The target is a DUF3598 domain-containing protein from Euryarchaeota, and the chain shown may be just one domain of it.

Target sequence: MNGNTNKTDAFLKNTSIWEGEFTNYVNRAGGVTQQGKIIIETEFQNGIVIQRNIFVRPDGTRSNYVGIARMRIEGNKLLWDGETEEDPNTGAKIRNHSFEGFVTDDQIYILETYDEVLPAGDVERRRNTTHYCFLSESEAVMTANVYVNDELLVFAYTRLWKKK

The site is mostly a face of β-strands with a few loops at its rim. Its middle offers greasy side chains, among them Val26, Ile38, Leu118, Met142, Ala144, Val146 and Val154. Around them sit polar and charged groups: Asn24, Gln34, Asn53, Arg28, Asp122, Glu124 and Arg126. The loops add Tyr65, Asn89, Thr90, Pro119 and Ala120.

The binder is a nanobody, a single antibody domain that reaches its target mainly through three loops, CDR1 to CDR3. Numbering is sequential along each chain.

Starting binder sequence: QVQLQESGGGLVQPGGSLRLSCAASGFTIEGWHLRWYRQAPGEEREFVAFISALKGRTNYADSVKGRFTISRDNGKNTLYLQMNSLKPEDTAVYFCVAYLGSSVDSWGQGTQVTVSS

Folding the sequences together gives this model.
Amino acid sequence: MNGNTNKTDAFLKNTSIWEGEFTNYVNRAGGVTQQGKIIIETEFQNGIVIQRNIFVRPDGTRSNYVGIARMRIEGNKLLWDGETEEDPNTGAKIRNHSFEGFVTDDQIYILETYDEVLPAGDVERRRNTTHYCFLSESEAVMTANVYVNDELLVFAYTRLWKKK
Amino acid sequence: QVQLQESGGGLVQPGGSLRLSCAASGFTIEGWHLRWYRQAPGEEREFVAFISALKGRTNYADSVKGRFTISRDNGKNTLYLQMNSLKPEDTAVYFCVAYLGSSVDSWGQGTQVTVSS
């Protein structure tokens, strides 16, 4: 029997730095492919994981904007522990936030839904799915789908490597 | 790669005007929600103006309504902020931001606007 290796702990239950390369396929204006680099930093303390997503500009400098997720780990579940009336990544007003996270030894699945209230007053219903597949304690593939008003807007594919 | 670059800042007297530009590369701005923010030294970033993806619906901070106009030129892939009747309190670094979803944001590096006599 192969021993159990909990690869997701290297990401969720650790202070870690991961670097990644992403390709996004954007379903707007006839379709667009975007590519870039990202740094993901995690911190874990008292059952809480804080994840910071930092985009890297073409010149190699970090973006001034940092996406932040605060999550609580309870057994094999990830729960949202951050703001539920404001998107922590954009500052936008949100409503009806729902977050379901499930963790195995080598996979993370997240389903997040919410209504985003745009500054102009329009409401967008968002559904974000995220899947991490950990190939080892130091390598993962992440895919994500972003739906807006039931239309697939973004399909994201990211390769990740642990650096620290 | 997705990149935004602001330009058009400078020194202007109270009551004057400036037009800021934000040139985008690596994506088509029509499909993105676009915002201007500003930040004065020692202060938190402040929302200034918004234009929605596709439909182009706009909204402004109360402090700039009637004086500032956000617009975009999809053919030039550029976002604009026309700033009229400028006041000393408008002094700040101005940033453009494109938002698409939870995984991708793009911020420019900013352009300085200084309003003083």
């Amino acid at each position: 029997m192969n021993g159990n290796t909990n690869k997701t702990d290297a990401f969720l239950k650790n202070t870690s730095i991961w670097e990644g390369e992403f390709t996004n396929y954007v379903n707007r204006a006839g379709g667009v492919t975007q590519q870039g680099k990202i740094i993901i930093e995690t911190e874990f303390q008292n059952g809480i994981v804080i994840q910071r997503n930092i985009f890297v500009r073409p010149d190699g400098t970090r973006s001034n904007y940092v996406g932040i997720a605060r999550m609580r780990i309870e057994g094999n579940k990830l729960l949202w522990d951050g703001e539920t009336e404001e998107d922590p990544n954009t500052g936008a007003k949100i409503r009806n936030h729902s977050f379901e996270g499930f963790v195995t030894d080598d996979q993370i699945y997240i389903l997040e839904t919410y209504d985003e209230v745009l500054p102009a007053g329009d409401v967008e219903r968002r559904r974000n799915t995220t899947h991490y597949c950990f190939l080892s304690e130091s390598e993962a593939v992440m895919t994500a789908n972003v739906y807006v008003n039931d239309e697939l807007l973004v399909f994201a594919y990211t390769r990740l490597w642990k650096k620290k | 790669q997705v990149q935004l670059q602001e330009s058009g800042g400078g020194l202007v007297q109270p009551g004057g005007s400036l037009r800021l530009s934000c040139a985008a590369s690596g994506f088509t701005i029509e499909g993105w929600h676009l915002r201007w923010y500003r930040q004065a030294p020692g202060e938190e970033r402040e929302f200034v103006a918004f234009i929605s993806a596709l439909k182009g619906r706009t909204n402004y901070a109360d402090s700039v309504k009637g004086r500032f106009t956000i617009s975009r030129d999809n053919g030039k892939n550029t976002l604009y902020l026309q700033m009229n009747s400028l006041k000393p309190e408008d002094t700040a670094v101005y940033f453009c931001v494109a938002y698409l979803g939870s995984s991708v944001d793009s911020w420019g590096q900013g352009t300085q606007v200084t309003v003083s006599s």

In the starting model, the binder's Phe50 (CDR2) rests on the target's Leu118, Pro119 and Ala120. His33 (CDR1) hydrogen-bonds to the target's Glu124, Arg57 (CDR2) forms a salt bridge with Asp122, and Leu100 (CDR3) sits against Val26, Leu153 and Val154. Every structure and binding outcome described here is a model's prediction, and none should be taken as an experimental result. Each step changes the incumbent, the best design so far.

Q: The first step is Asn59Ser + Ser103Trp + Asp105Glu, one replacement in CDR2 and two in CDR3. What happens when a small serine becomes a large aromatic tryptophan?

A: The set is predicted to be advantageous, and it becomes the incumbent. Ser103 has only slight contact with the target's Phe55; Trp103 lies against Asn53, Met142 and Ala144, and its backbone hydrogen-bonds to Asn24. Residue 105 moves from Tyr65 to Val66, while Ser59 keeps asparagine's contacts with Pro119 and Ala120. Tryptophan's large nonpolar surface probably suits this patch, though the three replacements are not separated.

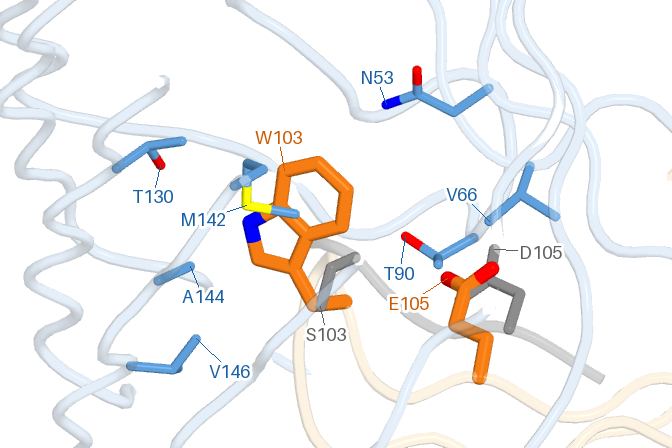
Close-up of Ser103Trp and Asp105Glu, with the old side chains gray, the new ones orange and target residues including Asn53, Val66, Met142 and Ala144 blue. The close-ups each come from a single predicted structure, whose polar contacts are dashed; the text goes by what most predictions agree on, which may be fewer bonds.

Q: Next comes Leu54Gly + Ser59Asn + Trp103Ser. Two replacements are in CDR2 and one is in CDR3. How much rests on these side chains?

A: The step is predicted to be damaging, so the incumbent stays. Position 54 has no steady target contact before or after, and Asn59 still hydrogen-bonds to the backbone of the target's Pro119. The visible loss is at 103, where serine gives up the contacts with Asn24, Asn53, Met142 and Ala144. Serine is likely too small to cover that surface, but the step doesn't isolate it.

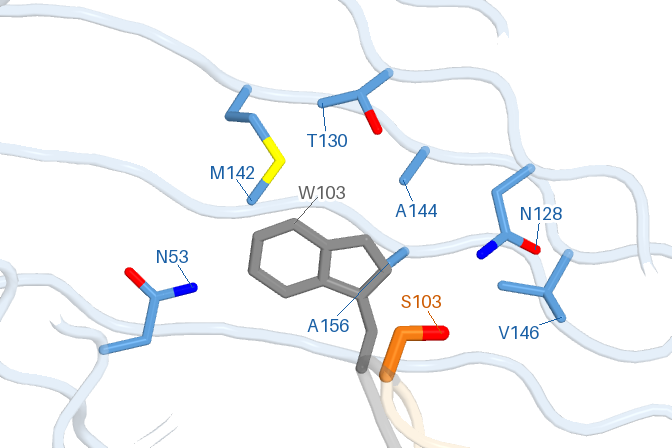
Close-up of Trp103Ser, with target residues including Asn53, Met142, Ala144 and Val146.

Q: Can another aromatic stand in for tryptophan? This step is Thr58Ile + Ser59Ile + Trp103Phe.

A: The combination is predicted to be damaging and is dropped. Phe103 keeps the backbone hydrogen bond to the target's Asn24 but loses the packing against Asn53, Met142 and Ala144. In CDR2, Ile59 still touches Pro119 and Ala120 without the hydrogen bond, and residue 58 has little contact either way. A plausible reason is that isoleucine's side chain cannot hydrogen-bond, while phenylalanine offers less surface than tryptophan; the shares stay unknown.

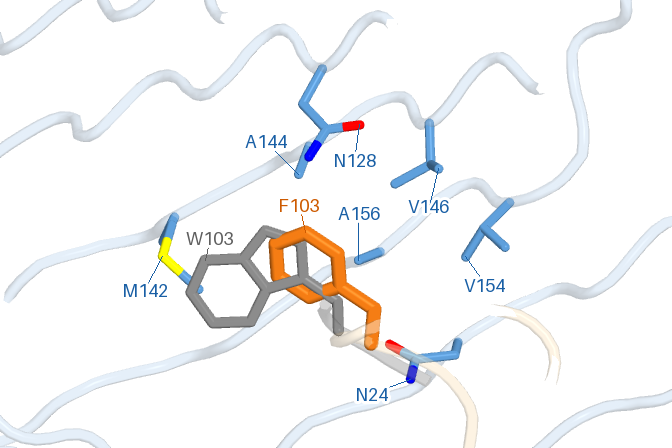
Close-up of Trp103Phe, with target residues including Asn24, Met142, Ala144 and Val146.

Q: Leu100Val is a single replacement in CDR3. Does it matter if this greasy side chain gets a little smaller?

A: It is predicted to be tolerated, with no clear change, and the incumbent stays. Leu100 rests on the target's Val26 and Leu153, with a backbone hydrogen bond to Arg126. Val100 keeps both greasy neighbors and adds Arg28, but that hydrogen bond disappears. The two side chains are both nonpolar, which probably explains the similar result.

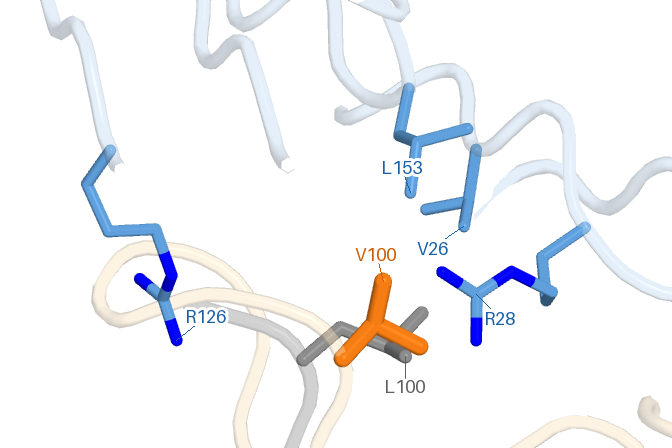
Close-up of Leu100Val, with the target's Val26, Arg28, Arg126 and Leu153.

Q: Ser102Val, also alone and in CDR3, trades a polar side chain for a nonpolar one. Does the interface notice?

A: Hardly: the replacement is predicted to be tolerated, and the incumbent stays. Ser102 has only slight contact with the target's Val66, Tyr114 and Asn128, and Val102 has only slight contact with Tyr114. With so little resting on this side chain in the model, a neutral result is unsurprising.

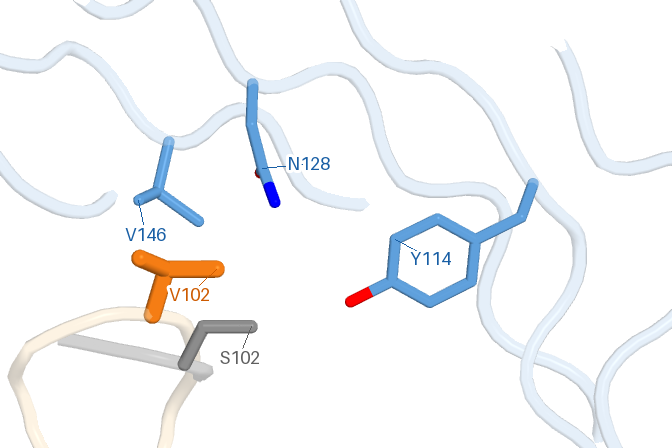
Close-up of Ser102Val, with the target's Tyr114, Asn128 and Val146.

Q: What follows from His33Val + Leu100Thr + Glu105Asp, which touches CDR1 once and CDR3 twice?

A: This step is predicted to be severely damaging, and the incumbent stays. In the incumbent, His33 hydrogen-bonds to the target's Glu124 and rests on Leu118, Leu100 covers Val26 and Leu153, and Glu105 lies against Val66. The new model is too uncertain for its contacts to be read. Valine's side chain cannot replace histidine's hydrogen bond, which may contribute, but nothing here separates the three.

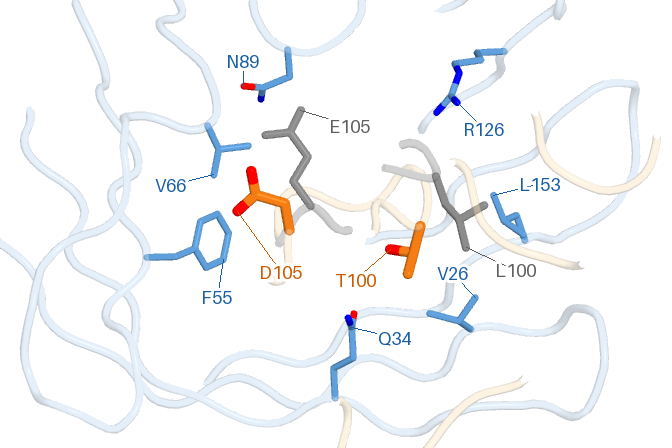
Close-up of Leu100Thr and Glu105Asp, with target residues including Val26, Val66, Arg126 and Leu153.

Q: Consider Ala53Ser + Trp103Gly + Glu105Asp, with the first in CDR2 and the others in CDR3. What remains when position 103 has no side chain beyond hydrogen?

A: The step is predicted to be damaging and goes no further. Gly103 has only slight contact with the target's Phe55, in place of tryptophan's contacts with Asn24, Asn53, Met142 and Ala144. Asp105 loses the packing on Val66, and residue 53 touches Arg28 lightly in both forms. Losing the aromatic surface is a likely factor, though the shorter acid at 105 may also count.

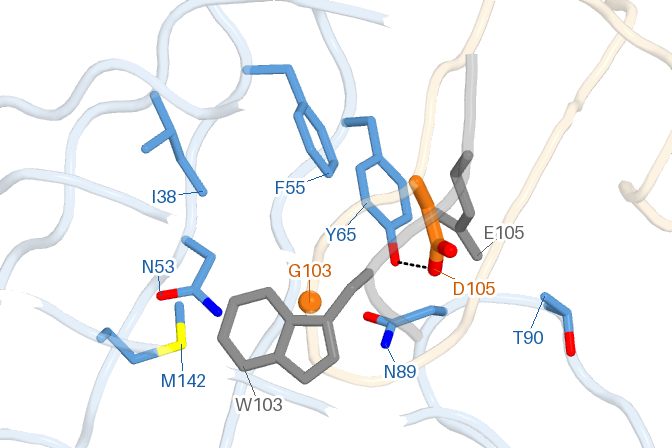
Close-up of Trp103Gly and Glu105Asp, with target residues including Asn53, Phe55, Asn89 and Met142.

Q: Phe27Leu + Phe50Leu + Glu105Lys replaces two aromatics, in CDR1 and CDR2, and reverses a charge in CDR3. Do new contacts make up for old ones?

A: Not according to the model: the set is predicted to be damaging, and the incumbent stays. Lys105 gains contacts with the target's Phe55 and Asn89 and a backbone hydrogen bond to Gln34. Leu50, however, keeps only Pro119 of phenylalanine's three neighbors, and His33 no longer packs on Glu124. Leucine's smaller, non-aromatic side chain may fill the Leu118 and Ala120 region less well, but the cause is shared among three replacements.

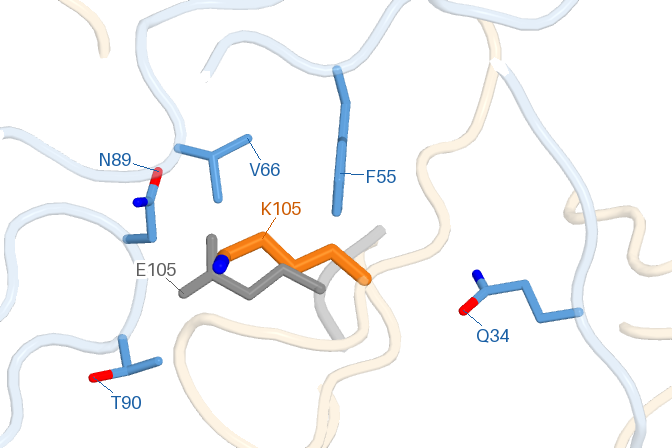
Close-up of Glu105Lys, with the target's Gln34, Phe55, Val66, Asn89 and Thr90.

Q: Gly31Arg + Leu100Arg + Glu105Gln puts arginines into CDR1 and CDR3 and removes an acid. Can a new salt bridge carry the design?

A: The step is predicted to be damaging, even though Arg100 does form a salt bridge with the target's Glu124. Arg100 stays against Leu153 but leaves Val26, and Arg31 loses glycine's backbone hydrogen bond to Arg28. Gln105 has only slight contacts. One possible reason is that Arg31 brings a positive charge near the target's own Arg28. The incumbent stays, with no single culprit identified.

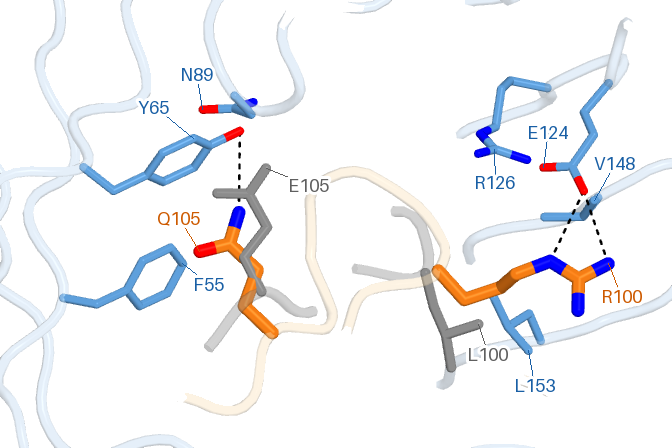
Close-up of Leu100Arg and Glu105Gln, with target residues including Phe55, Asn89, Glu124 and Leu153.

Q: Val104Thr is a single CDR3 replacement that swaps a nonpolar side chain for a polar one of similar size. What does the model make of it?

A: It is predicted to be advantageous, and Thr104 joins the incumbent. The residue still rests on the target's Val154 and now makes a backbone hydrogen bond to Gln34. Nearby, Trp103 reaches Ile38 and Ala156. Threonine's polarity may suit the mixed surroundings here, and because this replacement stands alone, the gain belongs to it.

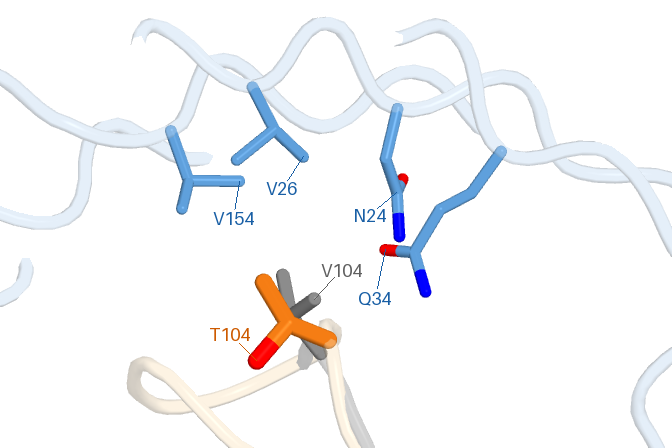
Close-up of Val104Thr, with the target's Asn24, Val26, Gln34 and Val154.

Q: Phe50Ala, alone in CDR2, cuts a large aromatic down to a methyl group. How much does the site depend on it?

A: A great deal, it seems: the replacement is predicted to be severely damaging, so the incumbent stays. Phe50 covers the target's Leu118, Pro119 and Ala120, while Ala50 has only slight contact with Pro119. The binder's His33, Phe47 and Ser59 lose contacts too. The likely reason is the loss of a large nonpolar surface that alanine cannot supply.

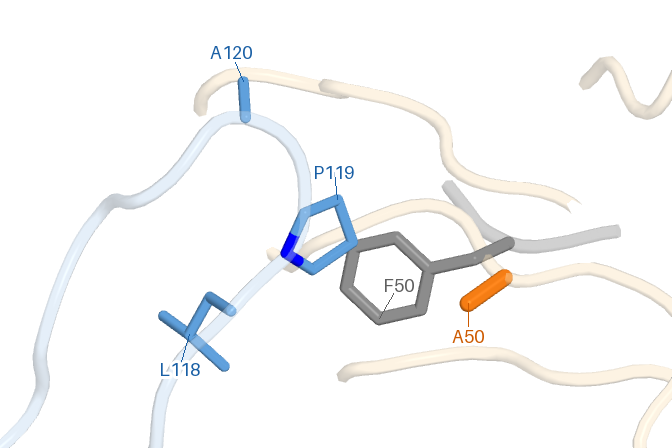
Close-up of Phe50Ala, with the target's Leu118, Pro119 and Ala120.

Q: Gly26Asp adds a negative charge at the start of CDR1. Does the target respond?

A: The replacement is predicted to be tolerated, and the incumbent stays. Gly26 has only slight contact with the target's Val32, and Asp26 has no steady contact, so a small effect is reasonable. The model also drops Thr104's backbone hydrogen bond to Gln34 without a clear penalty, which warns against giving that one bond too much weight.

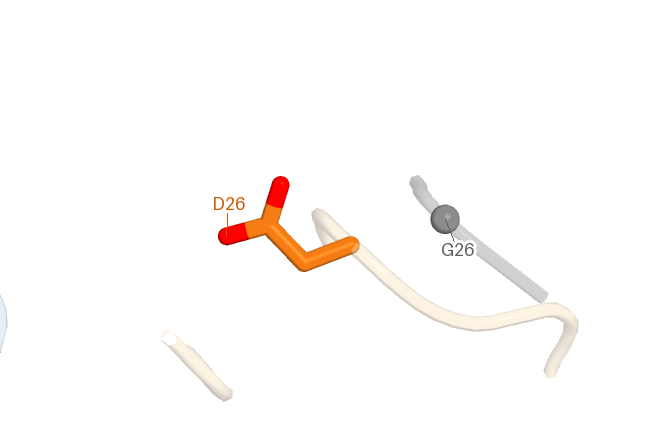
Close-up of Gly26Asp, with no target residue close enough to be drawn.

Q: Gly31Asp, another lone CDR1 replacement, places an acid near the target's Arg28. Do opposite charges help?

A: No clear gain appears: the replacement is predicted to be tolerated, and the incumbent stays. Asp31 keeps glycine's backbone hydrogen bond to Arg28 and adds side-chain contact with it. Elsewhere, the binder's Phe47 and Tyr99 lose contacts with Pro119 and Thr90. The opposite charges are compatible, but the changes elsewhere may offset any benefit.

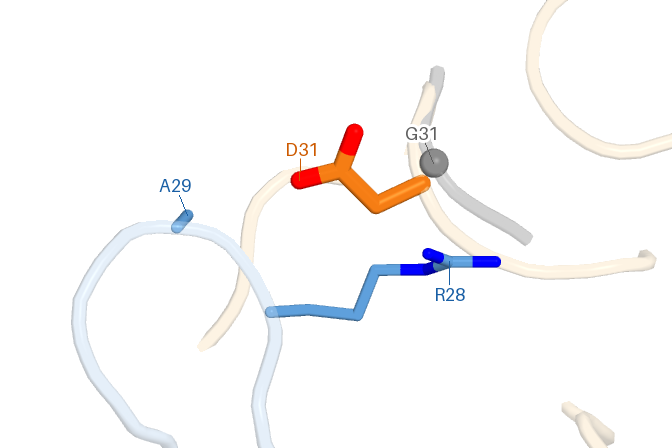
Close-up of Gly31Asp, with the target's Arg28 and Ala29.

Q: Gly31Ala + Arg35Lys + Leu100Val makes three modest replacements, two in CDR1 and one in CDR3. Do they add up to anything?

A: Together they are predicted to be advantageous, and all three enter the incumbent. Ala31 keeps the backbone hydrogen bond to the target's Arg28 and also rests on it. Lys35 touches Thr90 only lightly, while Val100 stays against Arg28 but loses the backbone hydrogen bond to Arg126. Ser102 gains a hydrogen bond to Tyr114. The contacts are mixed and don't show which replacement helps.

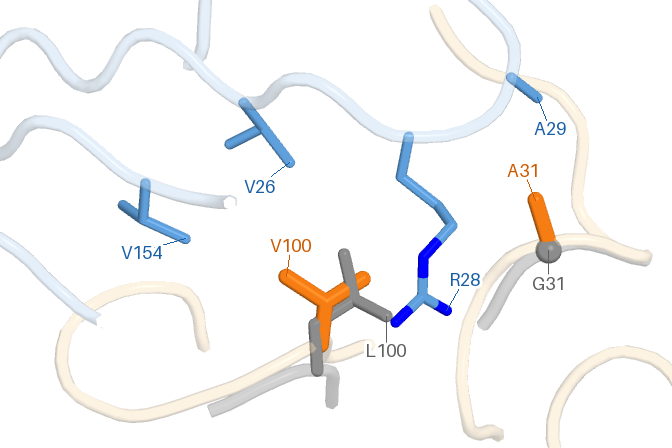
Close-up of Leu100Val and Gly31Ala, with the target's Val26, Arg28, Ala29 and Val154.

Q: Thr104Val returns this CDR3 position to its starting residue in the newer background. Does the earlier preference hold?

A: It does: the replacement is predicted to be damaging, and the incumbent keeps Thr104. Val104 actually gains packing against the target's Asn24 and Val26 and keeps Val154, but its backbone hydrogen bond to Gln34 is gone. As before, threonine's polarity may be what suits this spot; packing contacts alone would point the other way.

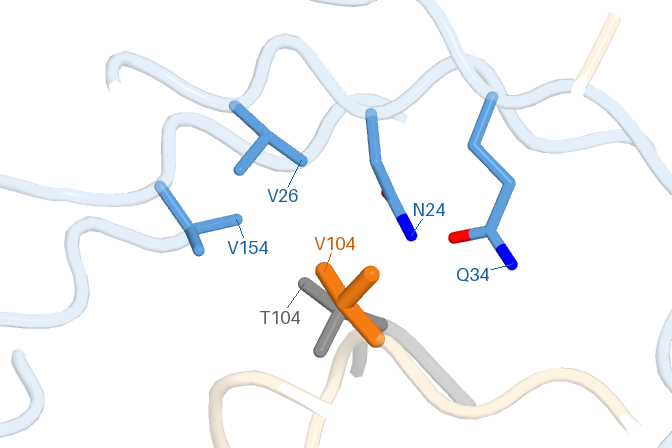
Close-up of Thr104Val, with the target's Asn24, Val26, Gln34 and Val154.

Q: Ala31Gly + Ser59Asn + Trp103Ser restores starting residues in all three CDRs. What does the newer background make of them?

A: The step is predicted to be damaging, and the incumbent stays. Gly31 keeps the backbone hydrogen bond to the target's Arg28 but not the side-chain packing, and Asn59 preserves serine's contacts. Ser103 has only slight contact with Asn24, Phe55 and Tyr65, whereas Trp103 covers Ile38, Asn53, Met142 and Ala156. The lost aromatic surface is the likeliest cause, though not an isolated one.

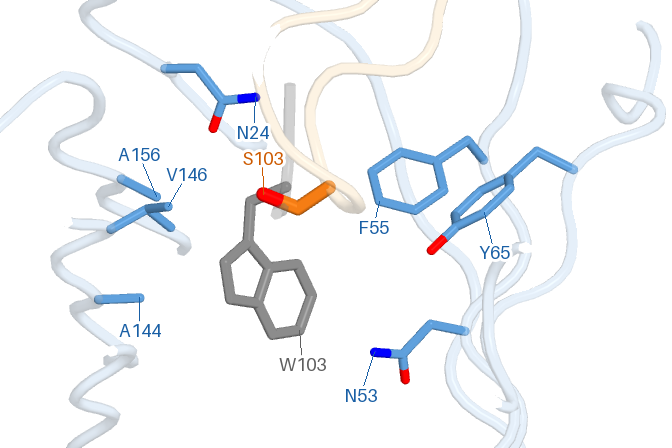
Close-up of Trp103Ser, with target residues including Asn24, Asn53, Phe55 and Ala156.

The overall best is therefore the incumbent carrying Gly31Ala + Arg35Lys + Asn59Ser + Leu100Val + Ser103Trp + Val104Thr + Asp105Glu, predicted to bind far better than the starting design.

Final binder sequence: QVQLQESGGGLVQPGGSLRLSCAASGFTIEAWHLKWYRQAPGEEREFVAFISALKGRTSYADSVKGRFTISRDNGKNTLYLQMNSLKPEDTAVYFCVAYVGSWTESWGQGTQVTVSS

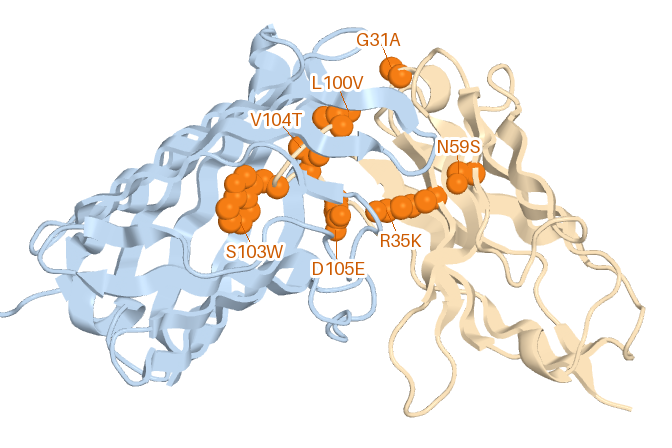
The whole final complex, with the target pale blue, the binder pale orange and the side chains that differ from the start shown as orange spheres.

What does this target want from a binder? The predictions favor a large aromatic at two positions. Phe50 covers Leu118, Pro119 and Ala120, and its lone change to alanine is severely damaging. Trp103 covers Ile38, Asn53, Met142 and Ala156; every step that replaces it with serine, phenylalanine or glycine does worse, though always alongside other changes.

Position 104 favors threonine over valine, in both directions and on its own. Position 59 suits a small polar side chain that hydrogen-bonds to the backbone of Pro119; serine and asparagine make the same contacts, and isoleucine loses that bond. Position 100 accepts leucine or valine, while threonine and arginine appear only in losing combinations. At 105, glutamate is the safest choice, since aspartate, lysine and glutamine all arrive in damaging sets, never alone.

His33, facing Glu124, is worth keeping, though its one replacement is not isolated. Arg57, paired with Asp122, also looks valuable but goes untested. Near Arg28, position 31 accepts glycine, alanine or aspartate, while arginine is a doubtful choice. Positions 26 and 102 leave more freedom. The main things to avoid are shrinking the aromatics and trading greasy cover for a single new charged contact.